Sequence variants of a minibinder against bacterial acylphosphatase

The target is a bacterial acylphosphatase: MLSKRFYVSGRVQGVSYRASTQAEAQALGVTGWARNLHDGRVEVLATAPDDKMARLAEWLHRGPARAQVKSVEAVDIPTQDFAEFSIYPDA

The starting binder is: QSFKDLPKSMMYAIFNIAGRALEKDEEAVDRLESLAQKADKAYDAGDKESFSKYVIEILDIMKEKGLAKEKLDDLERILSKKNFEKVMDYLKNN

Structure prediction before any mutation:
């Protein structure tokens, strides 16, 4: 199990990105959360095995059909445990 | 069939599959996005009847576009066994 923080840039708010990410994460068995940032990015924190983390990262570069993802920055972080994958309030 | 008890995340899982398959069909993507937003709003309002109707409309688009058989494995992967059986029963009989 490892944890990563992702910052997703582009047309990623108002296009169901967070809800679609939650659905994909749940299908993969990834836990964590997603939230909108005031600067227009989406922040994703994820905990998963290596292979599931890589699959989530691949999905984050695509997103739902209306998203236009310009970049995904990934940062390794100390392992954190989550019970589920949640949508957090905007920050 | 009734999807009143389908988790909202499962509605979005179906939406993700359909949206990806139809991503070059702008009109279809617009229809799917509108339905997903309506389903989301109905779910949050506790309106299970409307939520179920919007889920059904998303599935109807998938059948109309020939995705029911093509995306069978993807649907089976993302849905619980119970929910997958309900979706497949709907697609076979409607």

Every structure and effect described here comes from computer prediction, not from measurement.

When V29W/R77Y is introduced into the starting design, predicted binding declines. Before the edits, binder Val29 in helix 2 rests against target Ala65, and binder Arg77 in helix 4 only grazes target Glu24 and Ala27. The aromatic replacements may be too bulky, but the variant cannot be placed reliably on the target, and either edit could be responsible.

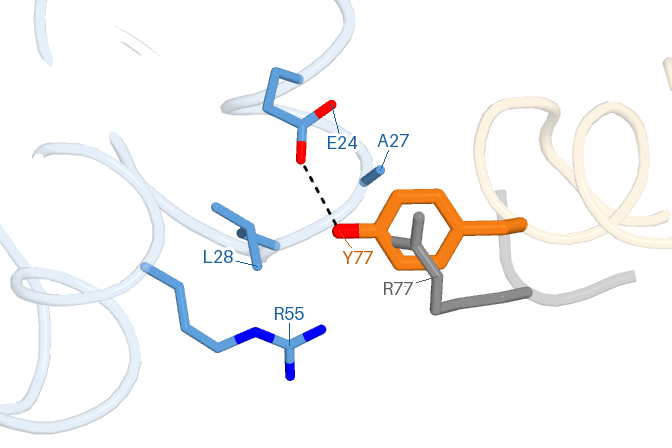
Binder edit R77Y, with the old side chain gray, the new one orange, and target Glu24, Ala27, Leu28 and Arg55 blue. The close-ups each come from a single predicted structure, whose polar contacts are dashed; the text counts only contacts that most of the models share.

In the prediction, F15N appears to compromise binding severely. Binder Phe15 in helix 1 makes only light contact with target Ser16, Ser20 and Pro64, yet with asparagine there the model finds no convincing complex. Such light contacts hardly explain the loss; perhaps the ring also supports the binder's own fold.

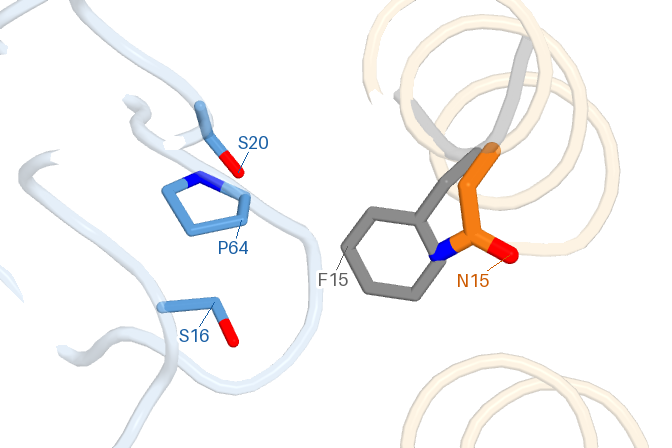
Binder edit F15N beside target Ser16, Ser20 and Pro64.

For R20D, the model expects binding to fall sharply. Binder Arg20 in helix 1 lies against target Arg62, despite their like charges, and hydrogen bonds to the backbone of target Arg62 and Gly63. Aspartate looks the better match by charge, but leaves the binder's placement uncertain. Arginine's reach probably matters more than charge pairing here.

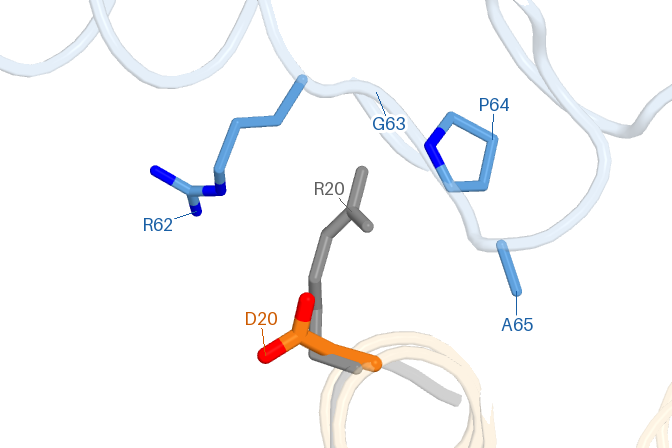
Binder edit R20D with target Arg62, Gly63, Pro64 and Ala65.

With N16T/E33K, the binder is predicted to underperform the starting design by a wide margin. Binder Asn16 in helix 1 sits against target Ser20 and hydrogen bonds to its side chain and backbone, while binder Glu33 in helix 2 hydrogen bonds to target Ser16 and leans on Arg66. No dependable complex emerges for the variant. Threonine may miss asparagine's bonds, and lysine may repel target Arg66, but the two effects cannot be separated.

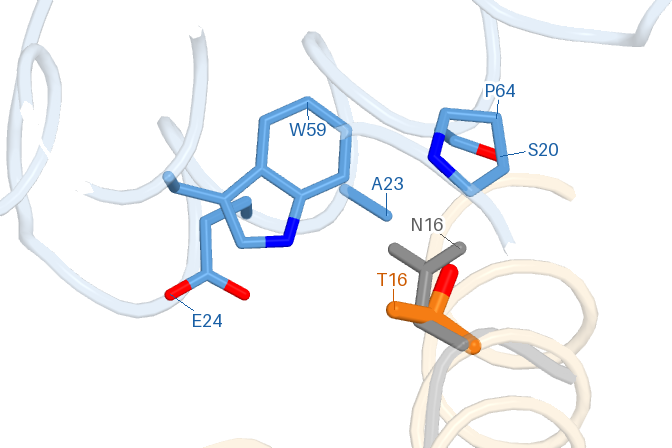
Binder edit N16T, overlaid on the earlier design's pose, near target Ser20, Ala23, Glu24, Trp59 and Pro64.

When A13T/E23Q is introduced, modelled binding declines. Binder position 13 in helix 1 brushes target Ala23 as either alanine or threonine, and binder position 23, in a loop, has no lasting target contact in either form. The contacts leave this loss unexplained.

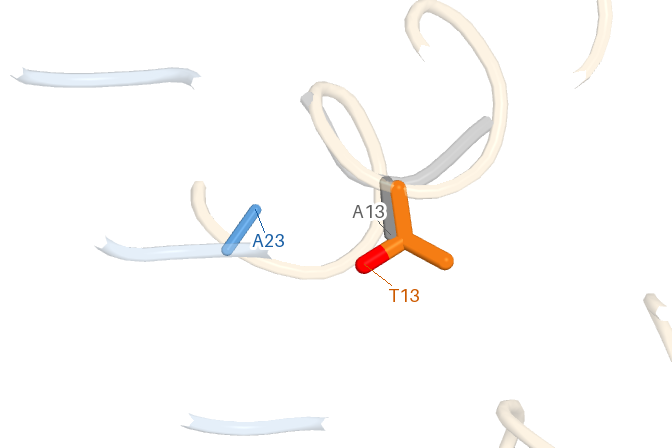
Binder edit A13T opposite target Ala23.

By computation, F51Y/K86S appears to be neutral. Binder positions 51 in helix 3 and 86 in helix 5 make no persistent contact with the target before or after, which is consistent with so little change. The edits are not kept, and the starting sequence remains the best design so far.

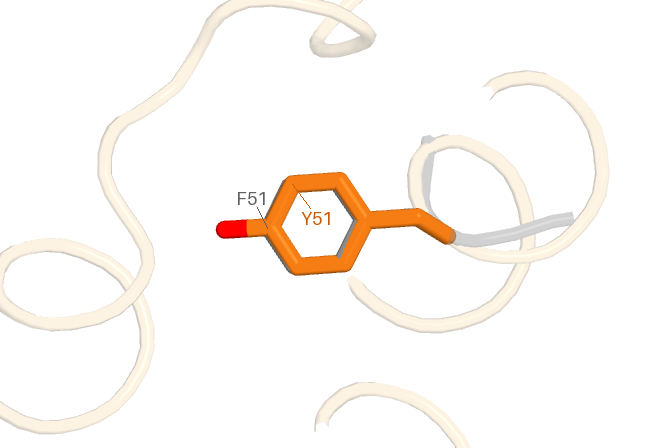
Binder edit F51Y, with no target residue near enough to draw.

For R20D/D73K, the model expects binding to fall steeply. The binder again gives up the arginine that reaches target Arg62 and Gly63, and again its position becomes unclear. Binder Asp73 in helix 4 has no regular partner on the target. R20D alone already causes a large loss, and lysine at 73 does not rescue it.

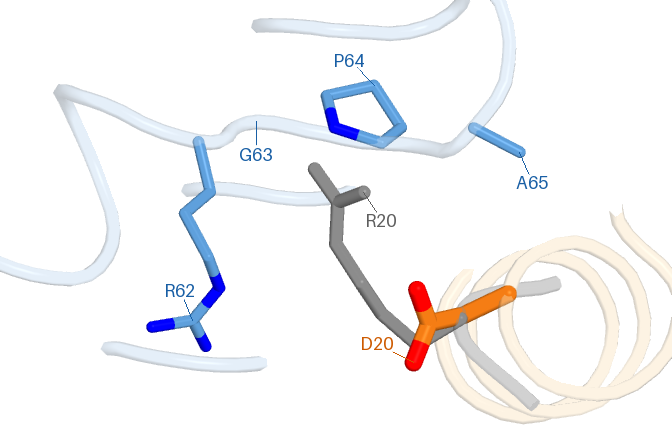
Binder edit R20D next to the target stretch from Arg62 to Ala65.

Carrying A13W, the binder is predicted to underperform the best design so far. Where binder Ala13 just reaches target Ala23, tryptophan presses against Ala23, Glu24 and Ala27 along the target helix. More contact does not guarantee a better interface. Both variants with a larger residue at 13 lose ground, suggesting that a small one lets the two helices sit together more comfortably.

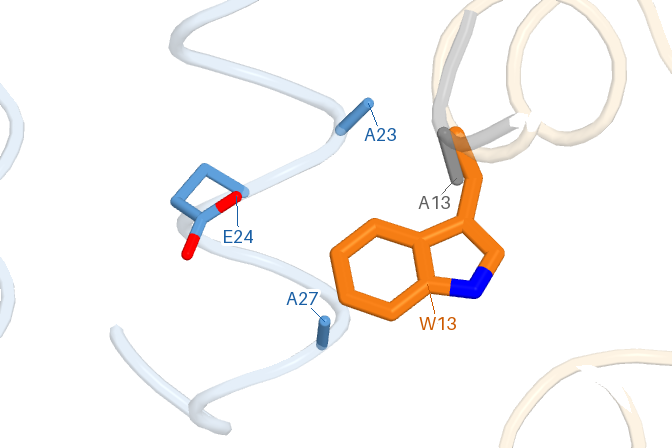
Binder edit A13W facing target Ala23, Glu24 and Ala27.

When E33I/I78A is introduced into the best design so far, predicted binding improves. Binder Ile33 still rests on target Arg66 but lacks glutamate's hydrogen bond to target Ser16. In helix 4, binder Ala78 only skims target Ala27, against which the isoleucine was packed. Elsewhere, binder Glu23 gains a salt bridge to target Arg62. Removing a charge at 33 or bulk at 78 may let the binder settle more favorably, though neither edit can be credited alone. Both are carried forward.

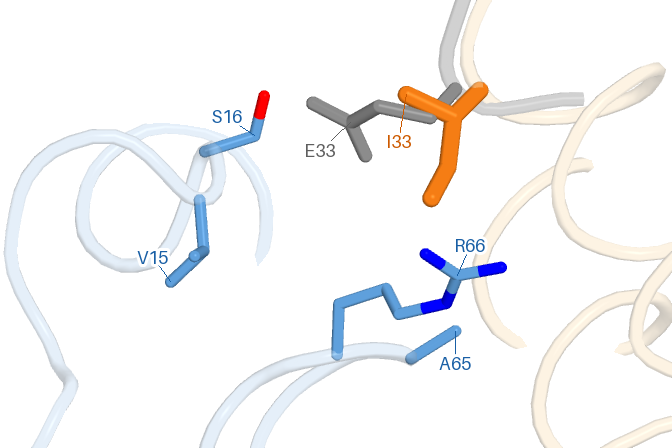
Binder edit E33I among target Val15, Ser16, Ala65 and Arg66.

In the model, R20V/V29Y appears to compromise binding badly. In the best design so far, binder Arg20 lies along target Arg62, and binder Val29 fits against target Ala65 and Arg66. The variant has no well-defined bound position. Valine at 20, like aspartate, may be too short, and tyrosine at 29, like tryptophan, may be too large, but their shares of the loss are unknown.

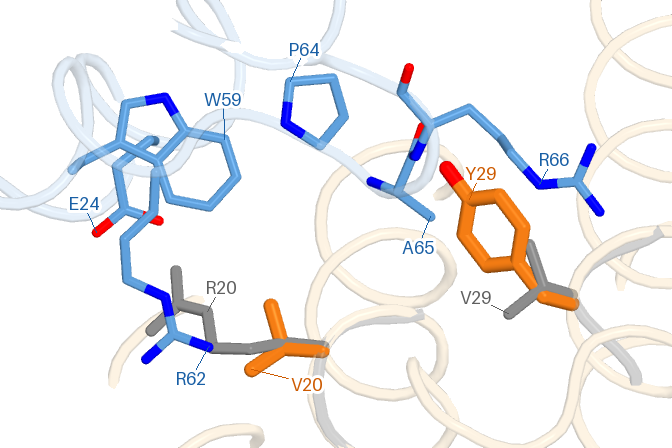
Binder edits R20V/V29Y, overlaid on the earlier design's pose, with target Glu24, Trp59, Arg62, Pro64, Ala65 and Arg66.

For S9V, the model expects binding to rise. Binder Ser9 in helix 1 hydrogen bonds to target Gln26. Valine gives up that bond and nestles among target Gln22, Ala23 and Gln26. Its methyl groups probably suit the alanine and the carbon stems of the glutamines, whereas a surface hydrogen bond must compete with water. S9V joins E33I/I78A in the best design so far.

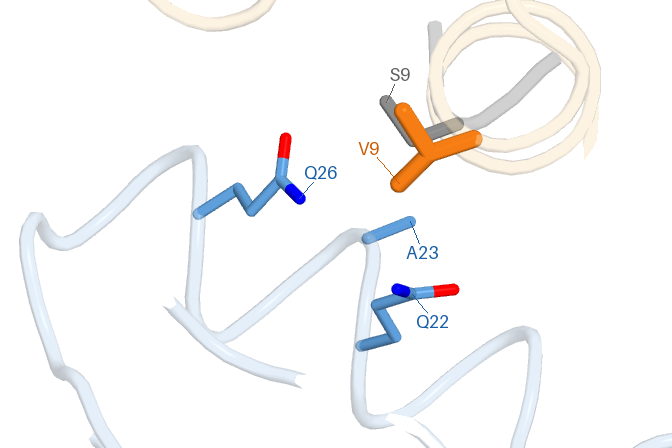
Binder edit S9V with target Gln22, Ala23 and Gln26.

With F15Y, the binder is expected to underperform the best design so far. Binder Phe15 lightly touches target Ser20 and Pro64, and tyrosine adds a glancing contact with target Ala65. Binder Arg20 also gains a salt bridge to target Glu24, and binder Ile33 gains packing against target Ala65. These additions do not account for the decline. Taken with F15N, the result suggests that position 15 prefers a wholly nonpolar side chain.

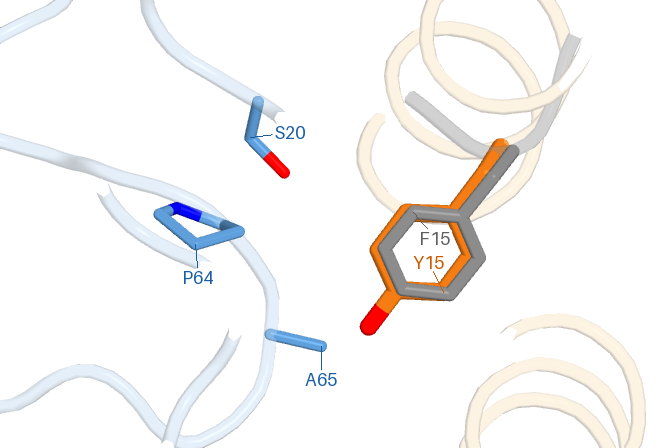
Binder edit F15Y near target Ser20, Pro64 and Ala65.

When N16I is introduced, computed binding declines sharply. Isoleucine's side chain cannot form the hydrogen bonds that binder Asn16 makes to target Ser20, and the binder no longer docks in a trustworthy way. This single edit shows how sensitive position 16 is, probably because those bonds help locate helix 1 on the target.

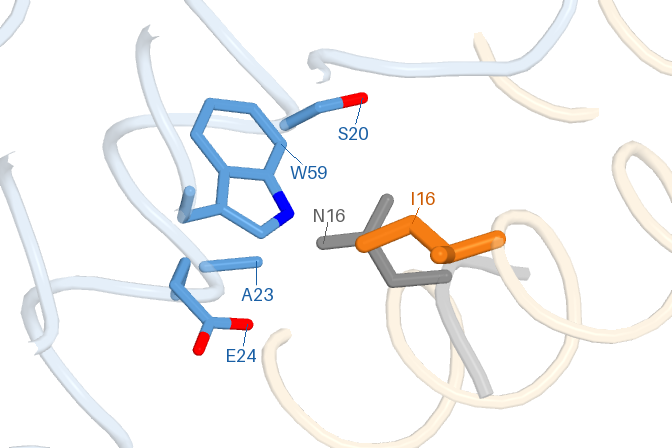
Binder edit N16I beside target Ser20, Ala23, Glu24 and Trp59.

According to the prediction, I33Q appears to boost binding. Binder Gln33 retains isoleucine's contact with target Arg66, adds packing against target Val15, and forms a hydrogen bond to target Ser16, as the original glutamate did. A long, neutral amide seems to suit this site by offering both packing and hydrogen bonding without bringing a charge into the interface. Glutamine replaces isoleucine in the best design so far.

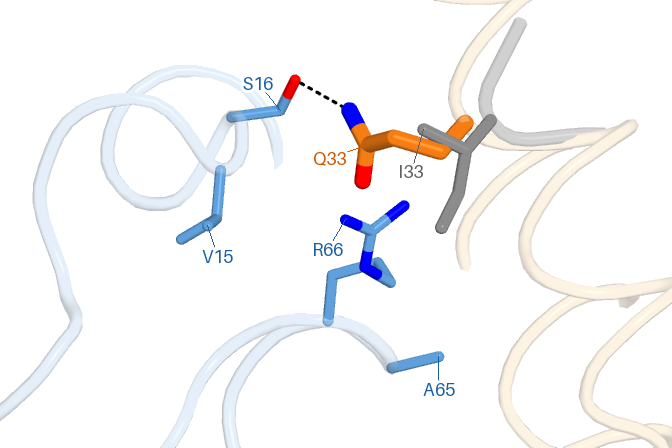
Binder edit I33Q among target Val15, Ser16, Ala65 and Arg66.

For Y12Q, the model expects binding to fall a long way. Binder Tyr12 in helix 1 covers target Ala19, and with glutamine the arrangement of the complex becomes doubtful. A broad, rigid ring probably shields the small alanine in a way that a flexible polar chain cannot.

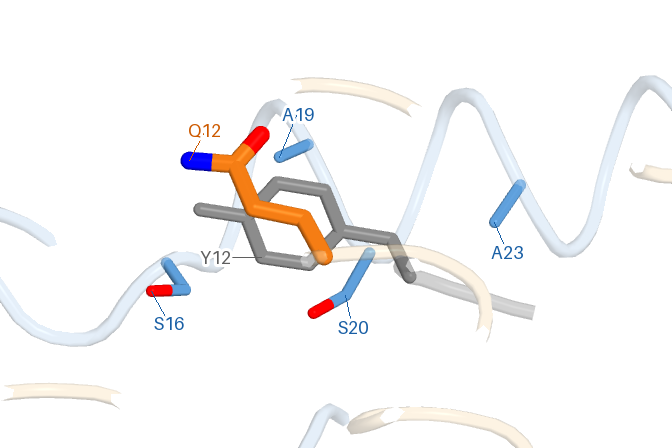
Binder edit Y12Q with target Ser16, Ala19, Ser20 and Ala23.

With V9Y/Y12V, the binder is predicted to fall far short of the best design so far. The swap replaces binder Val9, seated among target Gln22, Ala23 and Gln26, and takes the ring away from target Ala19. No credible bound structure results. Losing Tyr12 could be enough, as Y12Q suggests, although tyrosine at 9 may also crowd the target helix.

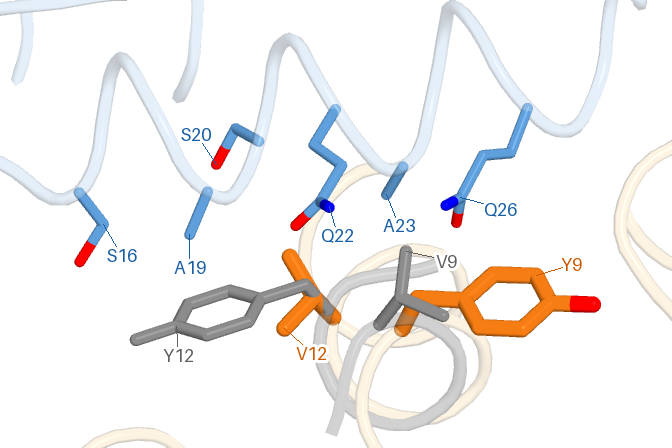
Binder edits V9Y/Y12V along target Ser16, Ala19, Ser20, Gln22, Ala23 and Gln26.

When N16Q is introduced into the best design so far, predicted binding declines greatly. Glutamine keeps the amide but holds it one carbon farther out. Binder Gln16 leaves target Ser20, hydrogen bonds to target Glu24 and Trp59, and lies against that tryptophan, while binder Arg20 loses its packing with target Arg62. The new bonds apparently cannot substitute for the old ones, so length seems to matter here as well as chemistry.

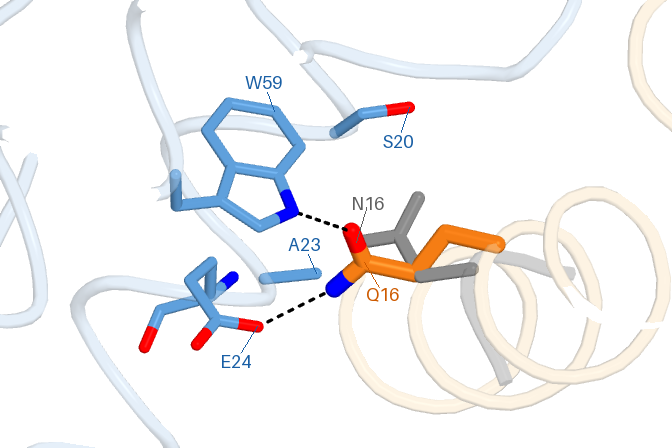
Binder edit N16Q near target Ser20, Ala23, Glu24 and Trp59.

The best design overall carries S9V/E33Q/I78A. Its interface is modelled with confidence, and it is predicted to bind far better than the start.

Its sequence is: QSFKDLPKVMMYAIFNIAGRALEKDEEAVDRLQSLAQKADKAYDAGDKESFSKYVIEILDIMKEKGLAKEKLDDLERALSKKNFEKVMDYLKNN

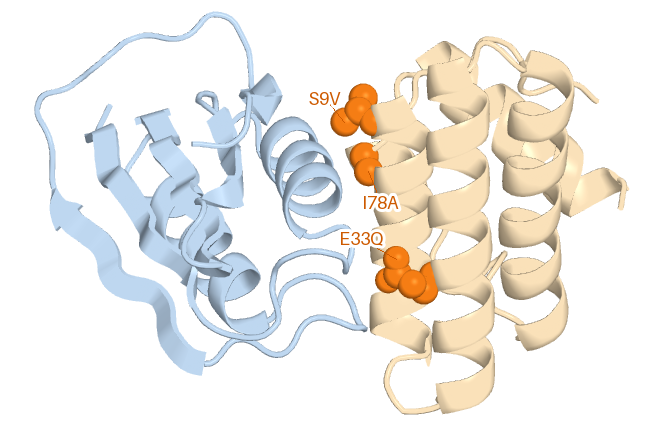
The whole final complex, with the target pale blue, the binder pale orange, and the side chains changed by S9V/E33Q/I78A as orange spheres.

The predictions favor an interface carried by binder helices 1 and 2. On helix 1, position 9 does best with a compact nonpolar valine against target Gln22, Ala23 and Gln26, and position 12 with a tyrosine ring over target Ala19. Position 16 calls for asparagine, whose short amide bonds to both the side chain and backbone of target Ser20. Position 20 favors a long arginine alongside target Arg62, despite the shared charge. Binder Ala13 and Phe15 are also worth keeping, light as their contacts are.

On helix 2, the predictions favor glutamine at 33, hydrogen bonded to target Ser16 and packed against target Val15 and Arg66. The best design also keeps binder Val29 against target Ala65 and Arg66, and binder Asp30 in a salt bridge with target Arg66, although position 29 is never edited alone and position 30 is untested. Alanine at binder position 78 is supported only as part of a pair.

The predictions argue against enlarging binder position 13, adding polarity at 15, removing the ring at 12, replacing the asparagine at 16 even with glutamine, and shortening position 20. With less certainty, they also disfavor large aromatic residues at 29. On this target, extra contacts or an opposite charge do not by themselves improve predicted binding; the size and reach of each side chain also have to suit its site.